Mutational analysis of a minibinder against a Paraburkholderia BON domain-containing protein

The surface that the binder covers on its target, a BON domain-containing protein from Paraburkholderia, is made largely of beta strands. Isoleucine and leucine side chains lie beside small glycine and alanine residues, forming a nonpolar patch with polar and charged groups around its rim. The starting design is a helical minibinder of 63 residues that lays its second and third helices across this patch.

Target sequence: MKHVLSNDEALQRAVMAELSAAGMPAGRVGAIAQAGIVTLLGHVQHADEKHRAEAATLRLKEVKAVVVAVEIRAAGTARLRDDEIAAQALTRLAWDAWVPQNALKVKVEHGWITLVGQLDRGEQKAAALEDVSRLFGVAGVSDHTTLKAGGAAQGRHGKRV

Starting design: SPMRADLMRRKAEVEERLKKVKDPKIREMLQRQFRLFMQMAGDNLDFMEDVLDYFERELDALQ

The two are predicted to dock like this:
């Protein structure tokens, strides 16, 4: 027995066909439909692409409203290269007076920063992690730092930070 | 990959936040939309990130 498309499923497929016919790259803009309300989601490089996606969707008689969650941005420009992330991380750490000079090394893999090194205090560790976590294009941060032996027990207990 | 792992953690967090939406009609609508967009994304990590960005913004606006 063939699956019978609901009105929402049929509209969703019709919208995707119209977007394809309007030249939207596969995998850049998706659509869902519910009760004649279509939500467009994704990104395009130029405003005229966004307008084409909106116009293509509105041409369908079954569409009552369009929610547009399509961002305009160039593909790949939202992410820095790993070597650029590493350079920015080192610069940010060097400017932070809470972070000892030359105490840390930075590893970057697919936008993921790993901090390696030995620090004296938990506050230094917290400052370093905060510095790198705020960089543009960072996917995540791993803490592989250690505290020196014999140091005060001044790790990340709430009141010490 | 680290990016895939991060997106999966974000996906799980969005799913938990959606459960906490107070209005049951809005909650069910957003959960359905999130499921459908995530199914559409598959292994397309760029689109998956677009979906997560959108739903995180929608959930922030409801708080």
């Amino acid at each position: 027995m063939k699956h019978v498309l609901s009105n929402d499923e049929a509209l969703q497929r019709a919208v995707m066909a119209e977007l394809s016919a309007a030249g939207m790259p596969a995998g850049r803009v998706g659509a869902i439909a519910q009760a004649g309300i279509v939500t467009l989601l994704g990104h395009v490089q130029h405003a005229d692409e966004k307008h084409r996606a909106e116009a293509a969707t509105l041409r369908l008689k079954e569409v009552k409203a369009v929610v547009v969650a399509v961002e305009i941005r160039a593909a790949g420009t939202a992410r820095l290269r790993d070597d650029e992330i590493a350079a920015q991380a080192l610069t940010r750490l060097a400017w932070d007076a809470w972070v000892p000079q030359n105490a840390l090394k930075v590893k970057v893999e697919h936008g993921w920063i790993t901090l390696v090194g030995q620090l004296d205090r938990g506050e230094q560790k917290a400052a370093a992690l905060e510095d790198v976590s705020r960089l543009f294009g960072v996917a995540g941060v791993s803490d592989h730092t250690t505290l020196k032996a014999g140091g005060a027990a001044q790790g990340r207990h709430g009141k010490r930070v | 990959s680290p990016m895939r792992a991060d997106l999966m953690r974000r996906k799980a967090e969005v799913e938990e936040r959606l459960k906490k939406v107070k209005d049951p009609k809005i909650r069910e609508m957003l959960q359905r939309q999130f499921r459908l967009f995530m199914q559409m994304a598959g292994d397309n990590l760029d689109f998956m990130e677009d979906v997560l960005d959108y739903f995180e913004r929608e959930l922030d606006a409801l708080q």

All structures and binding effects described here are predicted by computation, and none has been measured. Each variant is made from the working design, the best one up to that point, and is compared with it. Target residues are always identified as such, while all other residues and all mutations belong to the binder.

The first variant combines D6A and R32Q and is predicted to be harmless. Position 6, in the first helix, makes no steady target contact as either aspartate or alanine. Arg32, in the second helix, forms a salt bridge with target Asp8 and hydrogen bonds with target Gln34 and the backbone of target Ala33. The shorter, neutral glutamine gives these up, but neighboring Gln33 gains a hydrogen bond to target Gln34, which may compensate. The starting sequence remains the working design.

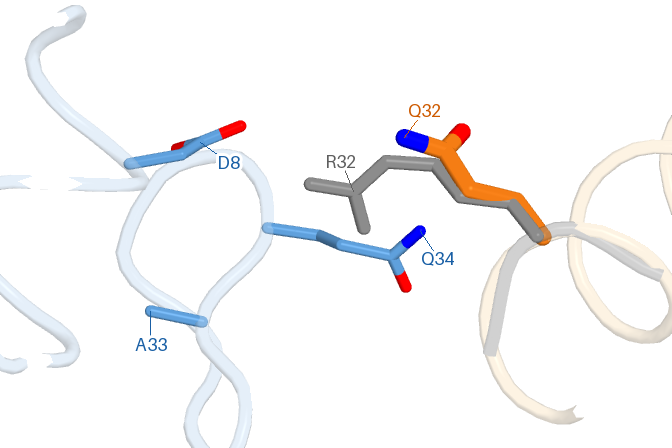
R32Q is shown with the old side chain in gray, the new one in orange, and target Asp8, Ala33 and Gln34 in blue. Throughout, dashed lines are the polar contacts of just the one model drawn; the text counts only contacts that most of the models share.

M29R leaves predicted affinity about the same. Met29, in the second helix, only grazes target Gln34, and arginine finds no lasting partner. The position appears to contribute little with either side chain, and methionine is retained.

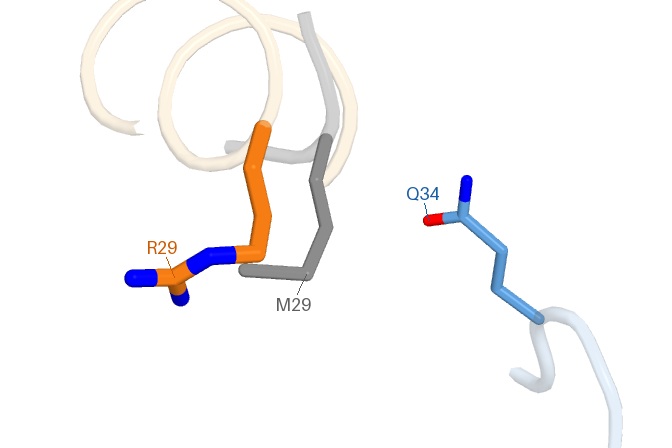
M29R is shown beside target Gln34.

Together, R9F and F37L are predicted to impair binding severely. Position 9, in the first helix, has no stable contact before or after. Phe37 extends from the second helix onto target Ala31, Ile32, Thr39 and Leu41, whereas leucine reaches only target Gly30 and Ile32. The binder shifts, and Arg32 trades its salt bridge and hydrogen bonds for contacts with target His3 and Glu9. Losing a broad ring from the nonpolar patch is the likelier cause, although the mutations are not tested separately. Neither is kept.

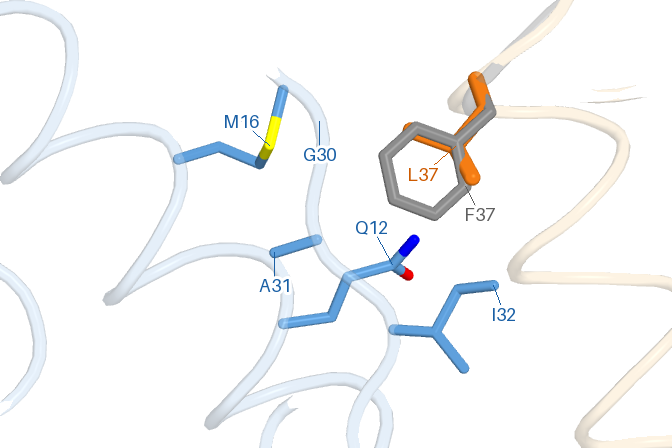
F37L is shown near target Gly30, Ala31 and Ile32, with the old binder overlaid on the new pose.

With E28A and E49Q, predicted affinity rises. Position 28, in the second helix, engages the target with neither side chain, and Gln49, in the third, merely brushes target Arg79. Nearby, however, Asp46 gains a salt bridge with target Arg73. Removing two negative charges may help this acidic stretch of the binder settle against the rim, but neither mutation can be credited alone. Both enter the working design.

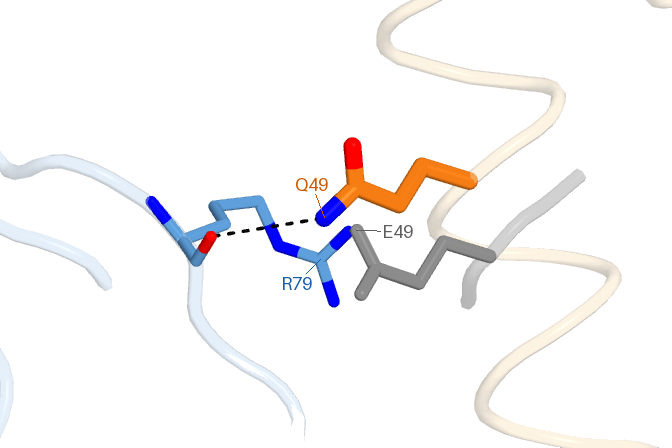
E49Q is shown beside target Arg79.

F47H is predicted to be very harmful. Phe47, in the third helix, lies against target Gly30, Leu41 and Gly42, and with histidine in its place the binder can no longer be positioned reliably. Glycines have no side chain and leave a flat surface that a phenyl ring can cover closely. The smaller, more polar histidine ring is presumably a poor match for it, and Phe47 stays.

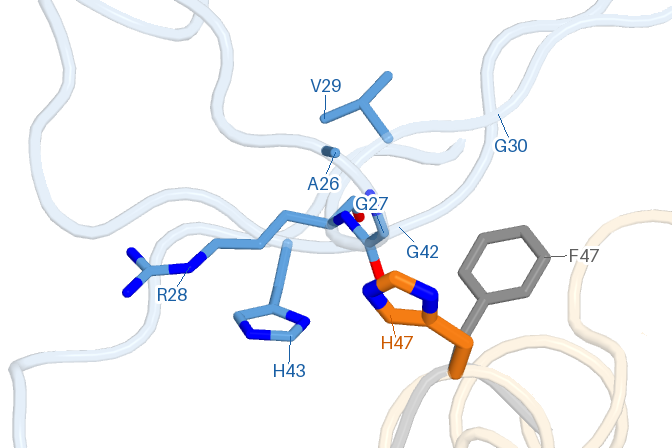
F47H is overlaid on the earlier design's pose, near target Gly30, Gly42 and His43.

R32E is predicted to be harmless, despite reversing a charge. In the working design Arg32 hydrogen bonds to target Gln34 and the backbone of target Ala33, while glutamate makes only glancing contact with target Gln34. As with R32Q, Gln33 picks up a hydrogen bond to that same residue, suggesting that this edge has alternative ways to pair its polar groups. With no advantage, the mutation is set aside.

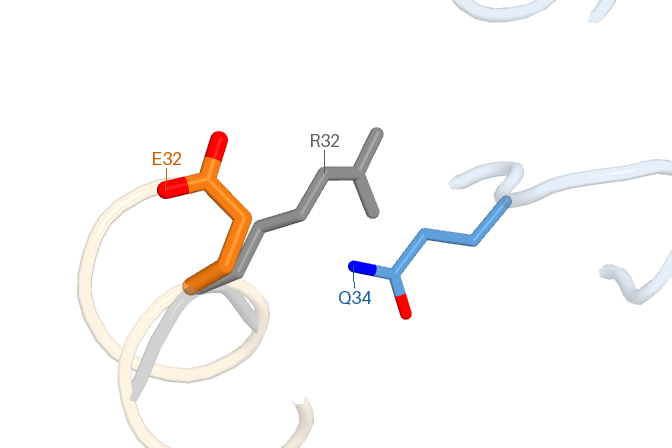
R32E is shown beside target Gln34, with the old binder overlaid on the new pose.

When Q33M is paired with Y54F, predicted affinity falls. Methionine keeps the contact of Gln33 with target Ile32 and adds target Thr39. In the third helix, phenylalanine rests on target Leu41 and Ala69 just as Tyr54 does. Both mutations remove polar groups, but the contacts do not explain the decline. The working design is unchanged.

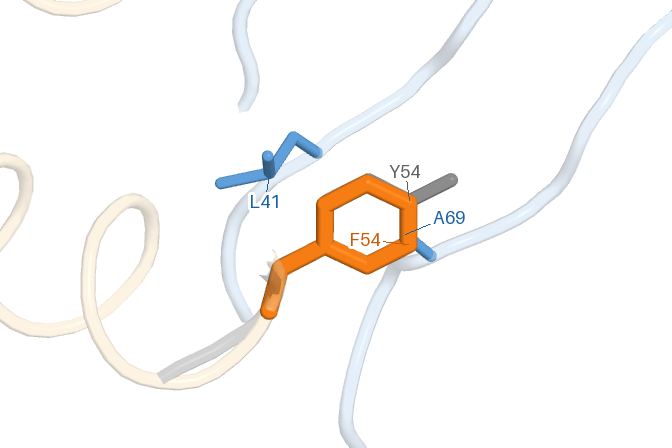
Y54F is shown with target Leu41 and Ala69, with the old binder overlaid on the new pose.

D46A is predicted to impair binding. Asp46, early in the third helix, makes a hydrogen bond to target His43 and a salt bridge with target Arg73. Alanine can form neither and retains only marginal contact with the histidine. This single mutation suggests that a carboxylate is useful at this part of the rim, and Asp46 is kept.

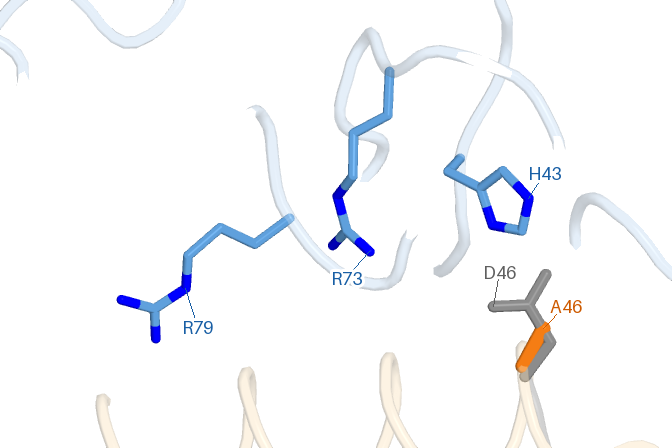
D46A is shown with target His43, Arg73 and Arg79.

The combination of A28E and R57K has little effect on predicted affinity. Restoring Glu28 creates no target contact. Lysine at position 57, in the third helix, keeps the positive charge but loses the salt bridge that arginine makes with target Glu71. That bridge seems dispensable, perhaps because water competes well for charges at the edge of an interface. Neither mutation is carried forward.

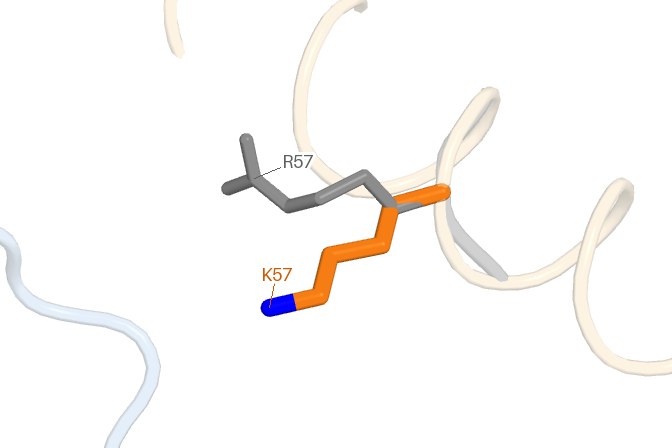
R57K is shown with the old binder overlaid on the new pose and no target residue near enough to draw.

D6Y is predicted to be helpful. In the working design Asp6 sits close to target Glu84, a like charge outside the strand patch. Tyrosine instead lies against target Leu80 and Glu84 and hydrogen bonds to the backbone of target Arg81. Arg9 also gains a salt bridge with target Glu84 and Met3 meets target Ala78 and Phe136, although Met40 loosens from target Gly30. The benefit plausibly comes from replacing a repulsion with new contact surface, and Tyr6 joins the working design.

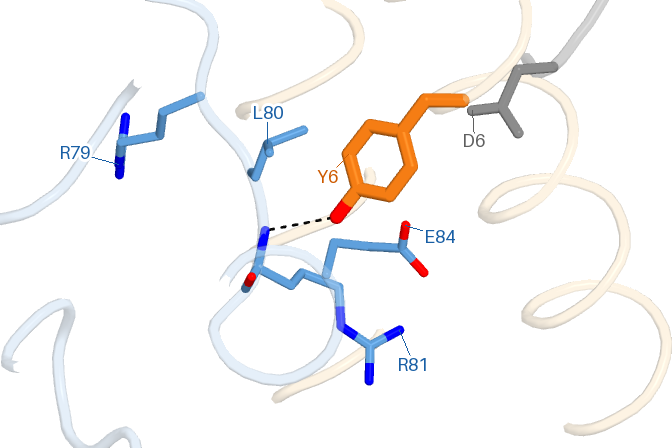
D6Y is shown with target Arg79, Leu80, Arg81 and Glu84.

M40I and F55Y together are predicted to improve binding. Ile40, in the second helix, skims target Gln12, Ala31 and Ile32 much as methionine does, and position 55, in the third, has only slight contact with target Leu41 with either ring. Arg32 regains its salt bridge with target Asp8, while the Tyr6 hydrogen bond, the Arg9 salt bridge and the contact of Met3 with target Ala78 disappear. These mixed changes offer no clear explanation for the gain. Both mutations are adopted.

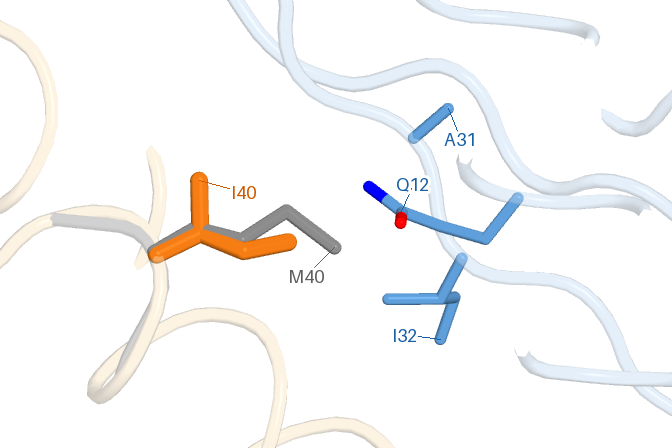
M40I is shown with target Gln12, Ala31 and Ile32, with the old binder overlaid on the new pose.

Y6P with Q33A is predicted to be harmful. Tyr6 now rests against target Asp83 and Ala87 on a helix, and proline loses these contacts and may also disturb the binder's own first helix. Alanine at position 33 scarcely reaches target Ile32, and Arg32 loses its hydrogen bond to the backbone of target Ala33. Both mutations remove contact surface, so either could be responsible, and neither is kept.

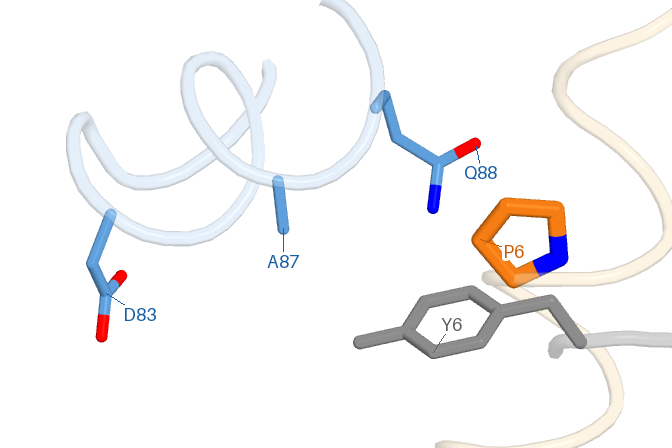
Y6P is shown with target Asp83, Ala87 and Gln88.

For the variant carrying Y6F and Q33M, predicted affinity falls steeply. Without its hydroxyl, the ring at position 6 moves from target Asp83 and Ala87 to target Glu84 and Gln88. Met33 again contacts target Ile32 and Thr39, while Arg32 loses interactions with target Asp8, Ala33 and Gln34. Since replacing Arg32 is tolerated in earlier variants, those losses may not be the whole explanation. Q33M now features in two unfavorable pairs, which makes it suspect without isolating it. Tyr6 and Gln33 remain.

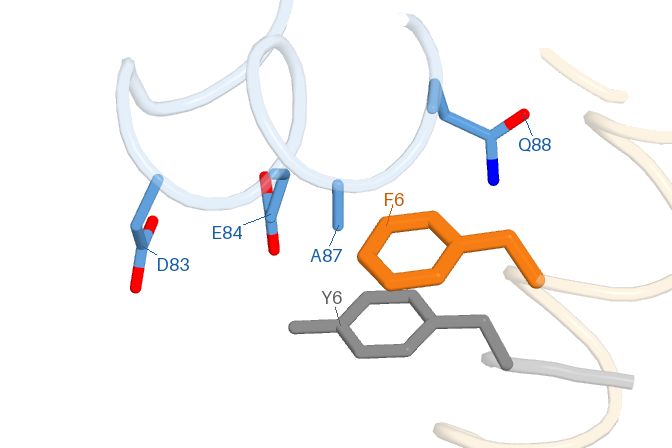
Y6F is shown with target Asp83, Glu84, Ala87 and Gln88.

Introducing Y6E and D50S is predicted to impair binding. Glutamate loses the contacts of Tyr6 and brings a negative charge back toward an acidic target helix. Serine at position 50, in the third helix, preserves the contact with target Gly42 and the hydrogen bond to target His43, but cannot replace the salt bridge from Asp50 to target Arg73. The binder also shifts. Poorer charge matching at either site could account for the result, and the variant is dropped.

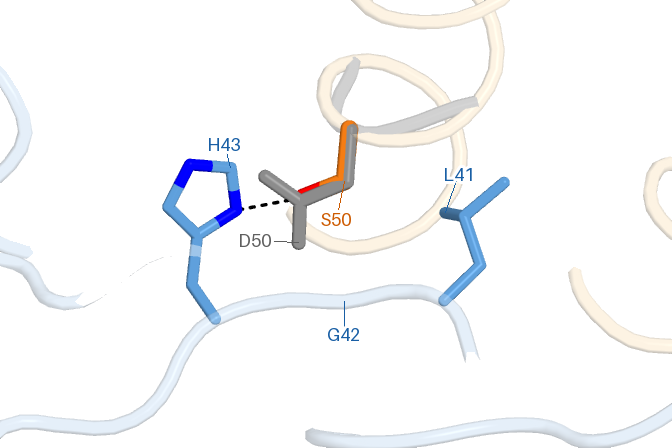
D50S is shown with target Leu41, Gly42 and His43, with the old binder overlaid on the new pose.

F37L combined with Y54K is predicted to be highly harmful. In the working design, Phe37 and Tyr54 both press on target Leu41 from different helices. The variant has no dependable bound arrangement, so its contacts cannot be assigned. Replacing one ring with a smaller side chain and the other with a charged one probably leaves the nonpolar patch poorly covered. Both aromatic residues are retained.

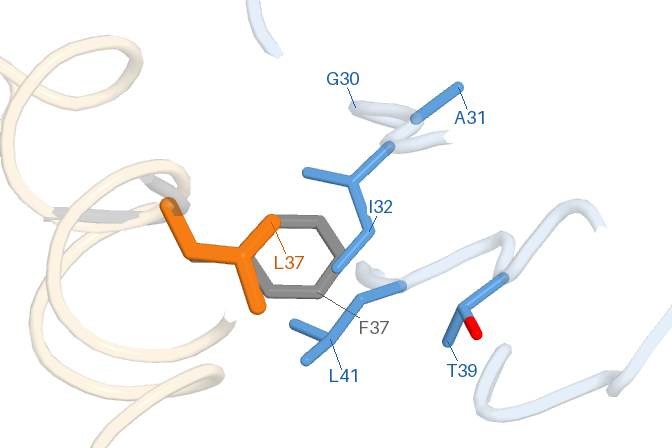
F37L is overlaid on the earlier design's pose, near target Ala31, Ile32, Thr39 and Leu41.

Q33A and F47L produce a large fall in predicted affinity. Leucine is nonpolar, yet it only skirts target Gly30, Leu41 and Gly42, which Phe47 covers closely. Ala33 again has little contact with target Ile32, and Arg32 loses interactions with target Ala33 and Gln34. The drop exceeds that of the other Q33A variant, which suggests that position 47 needs a flat shape as well as hydrophobicity. The working design stands.

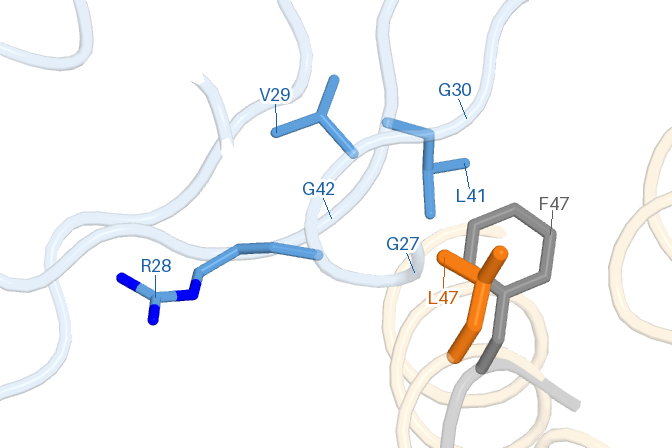
F47L is shown with target Gly27, Arg28, Val29, Gly30, Leu41 and Gly42.

The pair F37H and F47R is predicted to impair binding greatly. The two phenylalanines ordinarily cover adjoining parts of the strands and share target Leu41. With a polar ring at one position and a positive charge at the other, the modelled complex becomes uncertain. Burying such groups on a mostly nonpolar surface is likely to be costly, in keeping with the result for F47H. Neither mutation is taken up.

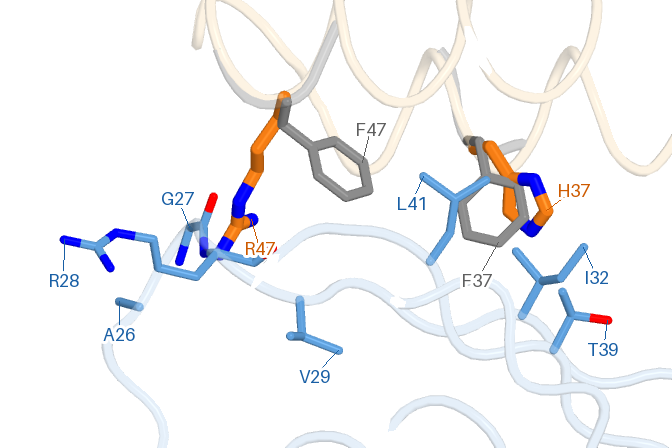
F47R and F37H are overlaid on the earlier design's pose, near target Val29, Ile32, Thr39 and Leu41.

With I40V and F47R, predicted affinity falls sharply. Valine trims a side chain that has only light contact with the target, whereas arginine replaces the ring seated over target Gly30, Leu41 and Gly42. Again no reliable placement emerges. F47R is the more probable cause, since every variant lacking Phe47 fares badly, although I40V may contribute. The variant is discarded.

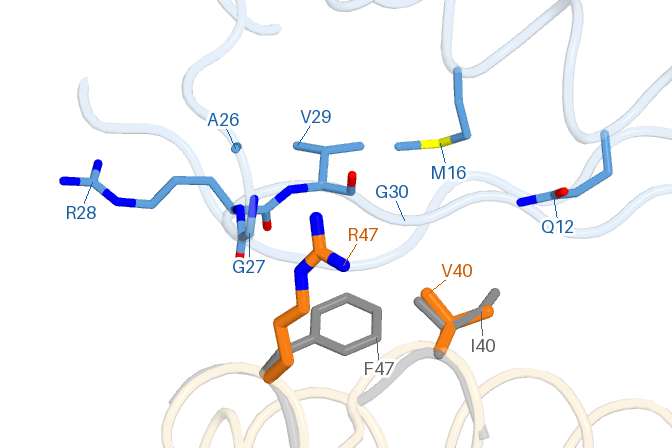
F47R and I40V are overlaid on the earlier design's pose, near target Gln12, Met16, Val29 and Gly30.

The best design overall is the working design established by M40I and F55Y, which also carries E28A, E49Q and D6Y. It is predicted to bind far better than the starting design, and its interface is modelled with confidence.

Final design: SPMRAYLMRRKAEVEERLKKVKDPKIRAMLQRQFRLFMQIAGDNLDFMQDVLDYYERELDALQ

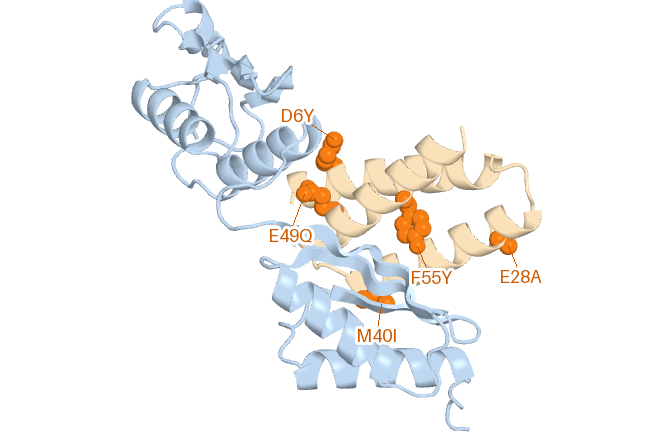
The whole final complex is shown with the target in pale blue, the binder in pale orange, and the side chains that differ from the start as orange spheres.

Against this target, the predictions favor an aromatic core over the strands, with Phe47 covering target Gly30, Leu41 and Gly42, and Phe37 spanning target Ala31, Ile32, Thr39 and Leu41. Leu36, Val51 and Tyr54 complete the nonpolar cover. The evidence is most direct for Phe47, since Phe37 and Tyr54 change only alongside other residues. At the rim, the predictions favor aspartates at positions 46 and 50, facing target His43 and Arg73. They also favor tyrosine at position 6, which extends the interface to the helix bearing target Asp83 and Ala87. Close by, the final model places Gln49 against target Glu84 and pairs Asp53 and Glu56 with target Arg81, though these contacts are not tested individually.

The changes to avoid, according to the predictions, are smaller, polar or charged side chains at positions 37 and 47, removal of the carboxylates facing target Arg73, and an acidic residue at position 6. Glutamine is the safer choice at position 33, where every replacement occurs in an unfavorable pair. Positions 29, 32 and 57 tolerate the substitutions tried, so predicted affinity appears to depend much less on these edge residues than on the two phenyl rings at the center.